Designing a nanobody against single-stranded DNA-binding protein

A proline sits in a loop of the target, single-stranded DNA-binding protein, offering its nonpolar ring to the nanobody that lies against it. Around it are short helical stretches, a strand and further loops. All structures and binding effects described here come from computation, and none has been measured at the bench.

The target sequence is: MADFLKTDYSNNTGGNFEPVPTGNYEMIINNAQEQATKNGAESLQIDLLVRNDLDKVPGLAETNAKYHNRHVFVDNWKRKATNQYDLEGFQYILQAAGVPEGTPLKTVQDFMKLITGAAVKVYVKQEEDSYNGKTTLKNRVAPWNFETSDYPQIQHVYKDKRPAAGNSQTAKPTQSAPQSTKDPFANTGNSVDISDDDLPF

The starting nanobody is: EVQLVESGGGLVQAGGSLRLFCAASGFAVRNNLMAWLRQAPGKRREWVALIFISGYLAYADSVKDRFTISRDNAKNTVSLQMNSLKPEDTAIYFCARILAPDKYLWGQGTQVTVSS

Modelled complex:
């Protein structure tokens, strides 16, 4: 082999698309919408945005300060057996969002509207995901990992074209292939379909 | 300094209307879950109207269709329009910033008295 170097770009990755490290992040619930995979599994997806107004907080130096403006997407899948969401999980998220006890919710759309824009503290895990011999990293968030924010005054500066209100919250539960209009989701790359074995019971 | 200052209370006859105002300083109402609560003599405080960050509105059953909460983000104010007032609406009305389900910041309150 006489060559000094043969080009191989397989290890060239963009750092901005890697999952965030495990830790507690101060987040905004930027958007919530219902969607389905091509195989018909339905999810309420929450877009969590790492706040950019807390860079000088010493306890957030390794989380918010380094990863501000990053998005973490959390899927709340309907259970396979019932085709219904786990409403106990929603209670954790509502509590973290500061929703007063006894607030009535008539629809899933009410849930999405009530939580949108709220500041929350979220414990985000980074885990390895192995599939067909290939290992990738991903973020996981359970509903009980949502907690009331320690910094409820939001001074986050949104990027251009951010919706001012939750008018994008009019999405229907039966929207198929909904991803074409949501620019904050387009940066994540792979939308891997979930298998029936990974759906909650 | 964070402050909430209520105004617009007073005496009104049953069936009448009042509009309450809440001036906020030290924080932006747009970025906070804001509420109107009331406390009648000898009773605990109860929320009557909520305005969420998204603009979603919620009302207690006792006031729905009669009361309307609104905010003016440019003036940094929250208002409560109260129509078809009843003697049981007599209370001190408080503007609140909700920080958590069990943590509220209150103004001083404004008295509303509805005579029969």

Residues are numbered sequentially along each chain, not by an antibody scheme. At the start, the binder's Leu50 and Ile98 rest against that proline, target Pro100, and all three binding loops (CDR1, CDR2 and CDR3) reach the target. Each variant is compared with the reference, the best design so far.

The first variant puts leucine in place of Ile53 in CDR2 and phenylalanine in place of Leu99 in CDR3. The original residues touch target Gly117 and Pro152, respectively. Predicted affinity falls sharply, and no reliable bound arrangement emerges. Either new shape could be a poor fit, but their effects cannot be separated.

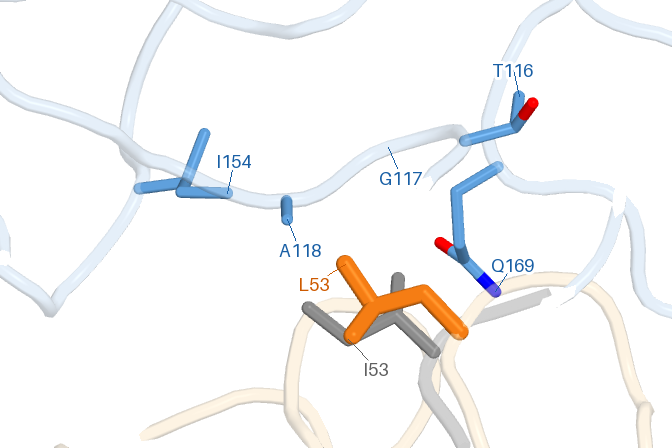
Leucine (orange) in place of binder Ile53 (gray), with target residues including Thr116, Gly117 and Ala118 in blue. These views use one predicted model apiece and draw its polar contacts as dashes; the text follows the consensus of the predictions, so the two can differ.

Next comes asparagine in place of Tyr56, a CDR2 residue that hydrogen-bonds to target Asp110 and lies against Asp110, Lys113 and Leu114. This is predicted to weaken binding greatly, leaving the nanobody's position uncertain. Asparagine can form hydrogen bonds, but is probably too small to cover the same stretch of helix.

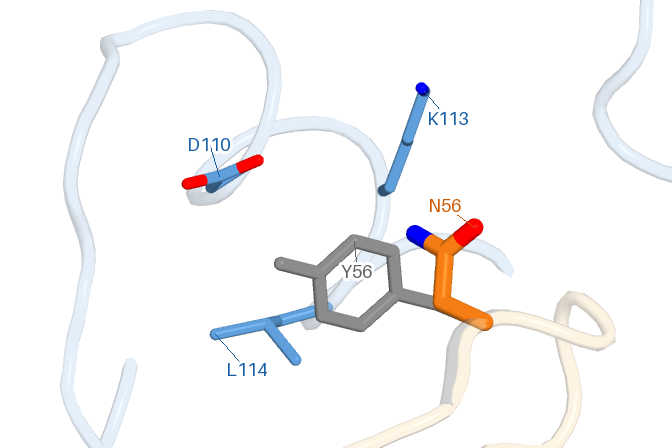
Asparagine in place of binder Tyr56, overlaid on the reference pose beside target Asp110, Lys113 and Leu114.

In CDR3, tryptophan takes the place of Pro101, which contacts target Gln95 and Gly98. The substitution is predicted to be neutral and is not kept. Tryptophan meets the same residues, so its extra bulk apparently finds room but little more to hold.

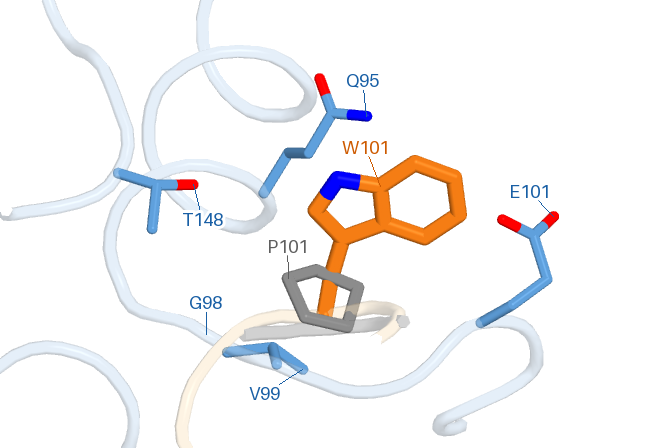
Tryptophan in place of binder Pro101, near target Gln95, Gly98 and Val99.

Phe52 in CDR2 sits against the hydrophobic side chains of target Val99 and Leu114. With leucine in its place, the nanobody is expected to be a much weaker binder and has no dependable modelled position. Leucine is also hydrophobic, which suggests that the ring's size or flat shape matters.

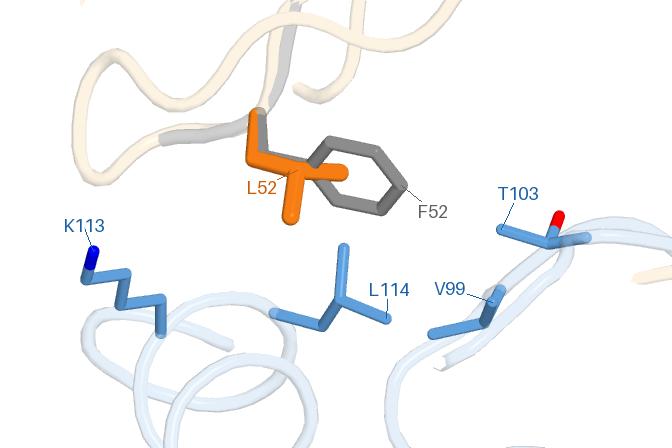
Leucine in place of binder Phe52, overlaid on the reference pose beside target Val99, Thr103 and Leu114.

Another variant combines phenylalanine in place of Tyr56, the hydrogen-bond partner of target Asp110, with tyrosine in place of Leu99, beside target Pro152. Predicted affinity holds roughly steady, and the reference stays. Phe56 loses the hydrogen bond but keeps the packing along the helix, while Tyr99 still meets Pro152. The ring at 56 seems to matter more than its hydroxyl.

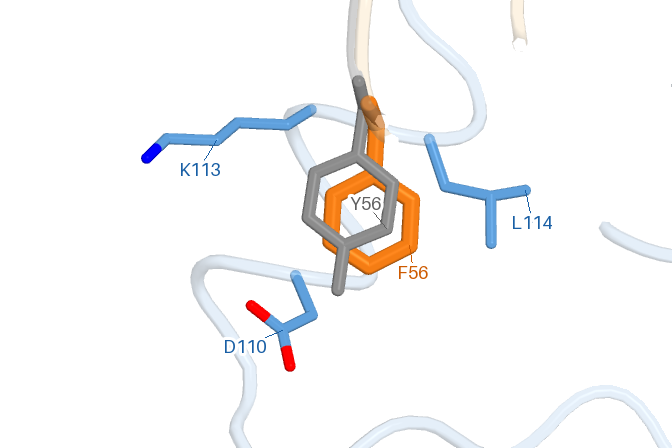
Phenylalanine in place of binder Tyr56, with target Asp110, Lys113 and Leu114.

Tyrosine in place of Leu99 then appears alone, again at the contact with target Pro152. It is predicted to be neutral and is set aside. The contact persists, and the result implies that the previous pair was not hiding a large gain and a matching loss. Tolerance of a ring here also casts suspicion on Leu53 in the first variant, without proving it responsible.

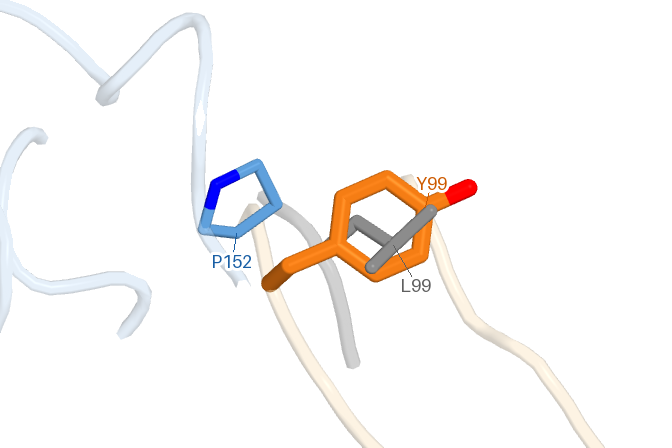
Tyrosine in place of binder Leu99, with target Pro152.

In CDR1, threonine goes in place of Phe27, which only grazes target Gln153. This is predicted to strengthen binding, and Thr27 becomes part of the reference. Threonine is just as marginal a neighbor of Gln153, so the contacts do not explain the gain.

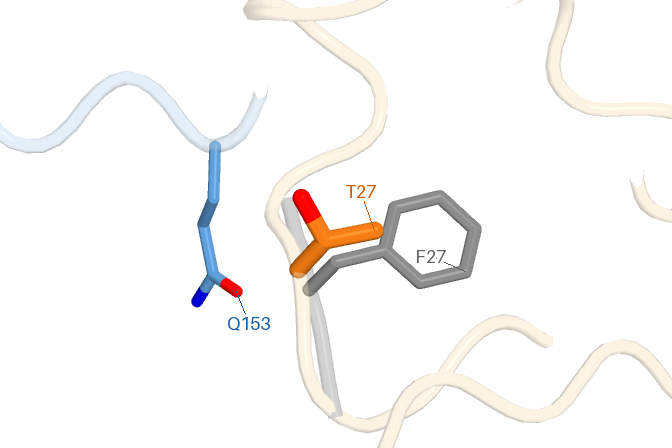
Threonine in place of binder Phe27, with target Gln153.

The next variant has threonine in place of Asn31 and leucine in place of Pro101. Asn31, in CDR1, hydrogen-bonds to the backbone of target Ile154, while Pro101 now touches target Gln95, Gly98 and Val99. The pair is predicted to be strongly deleterious, with no convincing complex. Threonine may be too short to make the backbone bond, though the leucine could also contribute.

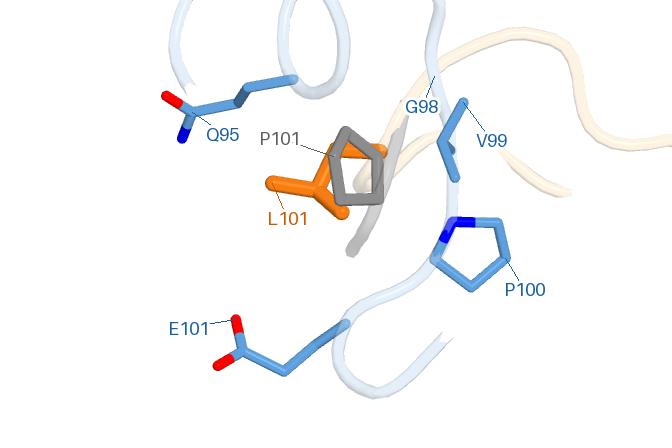
Leucine in place of binder Pro101, near target Gln95, Gly98 and Val99.

Leucine in place of Phe52 returns, now alongside Thr27, replacing the ring that meets target Val99 and Leu114. Predicted affinity again falls steeply, and the nanobody cannot be placed reliably. The apparent need for the ring carries over to this reference.

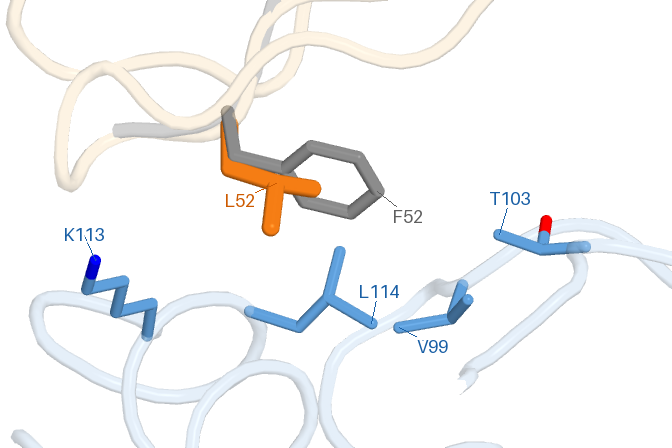
Leucine in place of binder Phe52, superimposed on the reference pose with target Val99, Thr103, Lys113 and Leu114.

The binder's Ala100, in CDR3, rests against target Thr148. Isoleucine in its place is predicted to weaken binding severely, and the model settles on no clear arrangement. A branched side chain may crowd a spot that suits a methyl group, or it may reshape the loop.

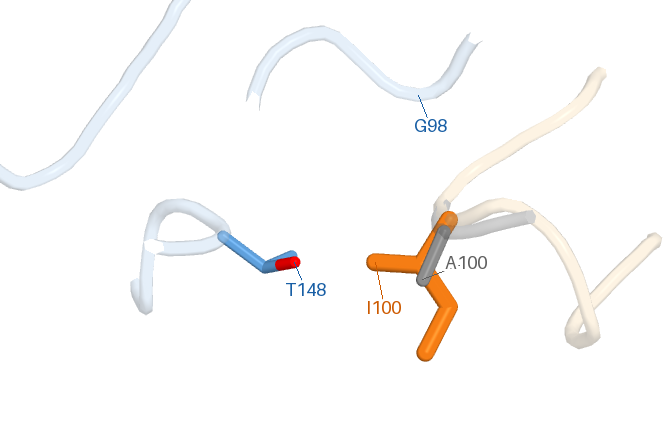
Isoleucine in place of binder Ala100, with target Gly98 and Thr148.

Lysine in place of Tyr56 brings a positive charge to the position facing target Asp110, Lys113 and Leu114. This variant is expected to be a far weaker binder, with no trustworthy pose. Lysine could in principle pair with Asp110, but it lacks the ring's broad face and may be repelled by Lys113.

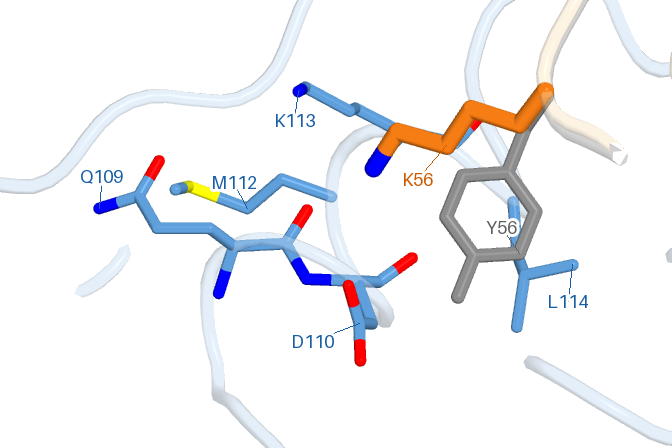
Lysine in place of binder Tyr56, overlaid on the reference pose near target Asp110, Lys113 and Leu114.

Ser54 in CDR2 hydrogen-bonds to the backbone of target Lys113. With glutamine in its place, predicted affinity falls a long way and the binding geometry becomes uncertain. Glutamine is polar too, but its amide probably reaches too far to reproduce a bond made at close range.

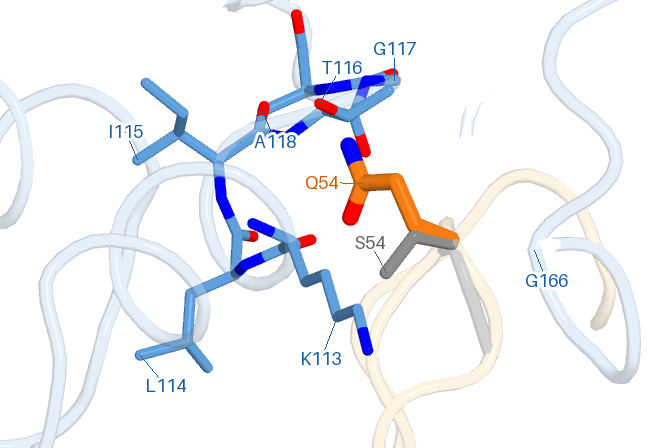
Glutamine in place of binder Ser54, overlaid on the reference pose near target Lys113, Thr116 and Gly117.

Methionine in place of Phe52 offers a flexible nonpolar chain where the ring meets target Val99 and Leu114. It is predicted to be highly deleterious, and no well-defined complex results. As with leucine, hydrophobicity alone seems unable to stand in for the aromatic ring.

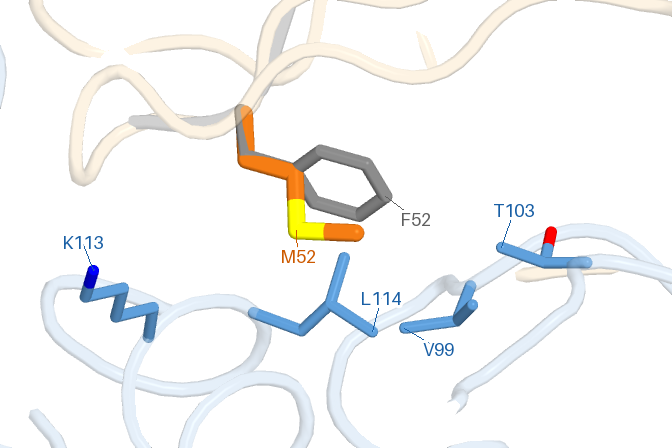
Methionine in place of binder Phe52, overlaid on the reference pose beside target Val99, Thr103 and Leu114.

Leucine then goes in place of Ser54, the partner of the target's Lys113 backbone. This is predicted to weaken binding greatly, with no reliable placement. Leucine's side chain cannot hydrogen-bond, and its resemblance to glutamine in size suggests that space here is tight.

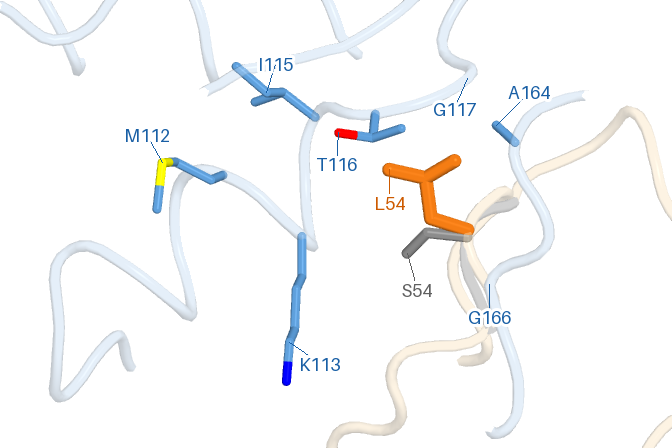
Leucine in place of binder Ser54, superimposed on the reference pose near target Lys113, Thr116 and Gly117.

Phenylalanine in place of Pro101 changes the residue lying over target Gln95, Gly98 and Val99. Predicted affinity is about the same, so proline stays. The new ring keeps Gln95 and Gly98 but loses Val99. Like tryptophan, it appears to be accommodated without adding anything useful.

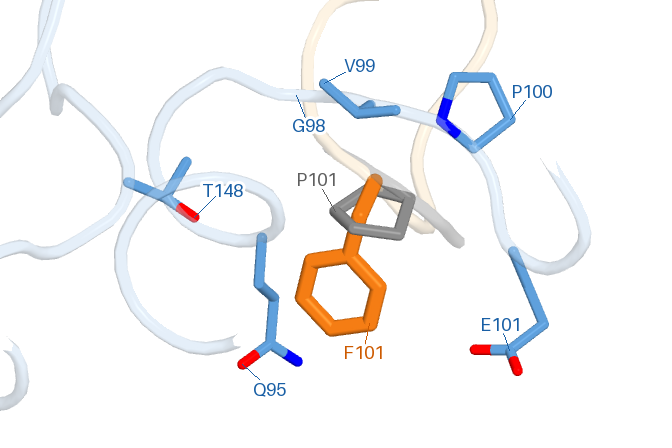
Phenylalanine in place of binder Pro101, near target Gln95, Gly98 and Val99.

Phenylalanine in place of Tyr56 is now paired with threonine in place of Asp102. Tyr56 hydrogen-bonds to target Asp110, whereas Asp102, in CDR3, has no lasting contact with the target. The combination is predicted to be beneficial, and both substitutions join Thr27 in the reference. Phe56 gives up the hydrogen bond but still covers target Asp110, Lys113 and Leu114, and Thr102 finds no consistent partner. Since Phe56 looked neutral earlier, an indirect effect of Thr102 on charge or loop shape is plausible, but no variant isolates it.

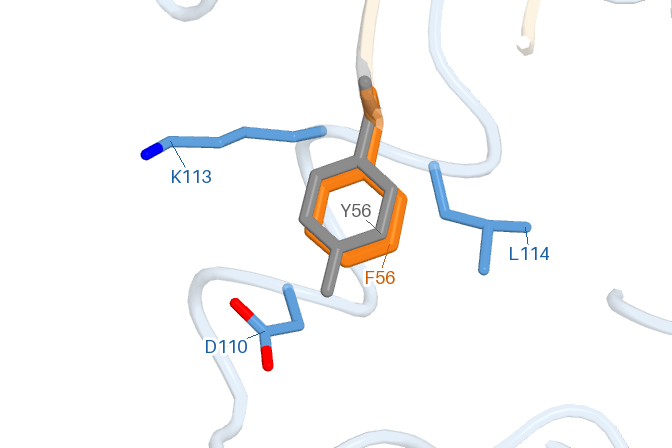
Phenylalanine in place of binder Tyr56, beside target Asp110, Lys113 and Leu114.

In CDR1, glutamine takes the place of Leu33, which only brushes the target from Ala97 to Pro100. Predicted affinity rises sharply, and Gln33 is carried forward. Its side chain hydrogen-bonds to the backbone of target Ala97. The binder's Phe52 also gains contact with target Pro100 and Thr103, and its framework residue Trp47 trades target Pro104 for Pro100. The amide probably satisfies an available backbone group and helps seat these rings around the proline.

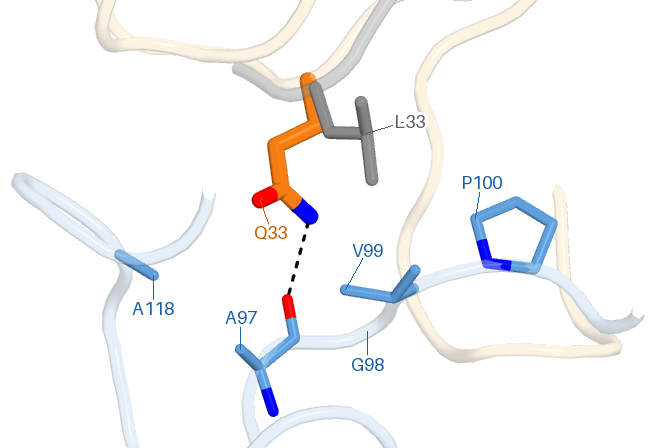
Glutamine in place of binder Leu33, with target Ala97, Gly98, Val99 and Pro100.

Threonine in place of Ile53 alters the CDR2 side chain resting on target Gly117. The variant is expected to be a much weaker binder, and its position on the target is unresolved. Glycine has no side chain, so its backbone lies open to packing. Threonine branches as isoleucine does, but is probably too small and polar to cover it.

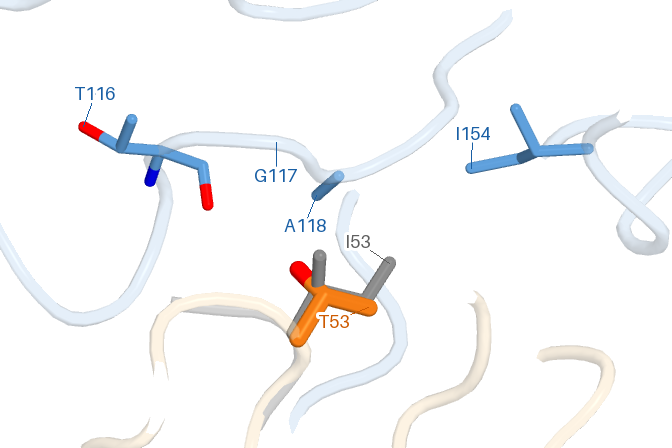
Threonine in place of binder Ile53, overlaid on the reference pose near target Thr116, Gly117 and Ala118.

The best design carries Thr27, Gln33, Phe56 and Thr102. It is expected to be a far stronger binder than the starting nanobody, and its interface is modelled with confidence.

Its sequence is: EVQLVESGGGLVQAGGSLRLFCAASGTAVRNNQMAWLRQAPGKRREWVALIFISGFLAYADSVKDRFTISRDNAKNTVSLQMNSLKPEDTAIYFCARILAPTKYLWGQGTQVTVSS

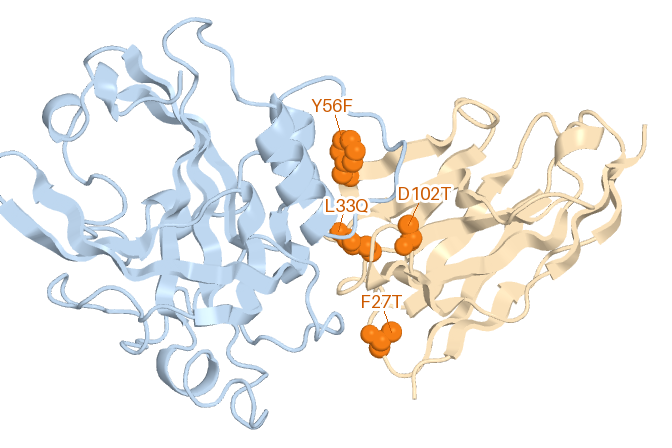
The whole final complex, with the target in pale blue, the binder in pale orange and the side chains that differ from the start as orange spheres.

For this target, the predictions favor close nonpolar packing combined with hydrogen bonds to the backbone. The binder's Trp47, Leu50, Phe52 and Ile98 gather around target Pro100, while Gly26, Gln33 and Ser54 bond to the backbone at target Gln153, Ala97 and Lys113. Glutamine is strongly preferred to leucine at binder position 33. CDR2 looks especially demanding, favoring phenylalanine at 52, isoleucine at 53, a small serine at 54 and an aromatic ring at 56, with or without a hydroxyl.

The predictions also favor threonine at binder position 27 and, together with Phe56, at 102, though direct contacts explain neither. Tyrosine at 99 and aromatic rings at 101 are tolerated without benefit. The substitutions they argue against are nonaromatic residues at 52 or 56, a smaller polar residue at 53, and extra bulk at 54 or 100.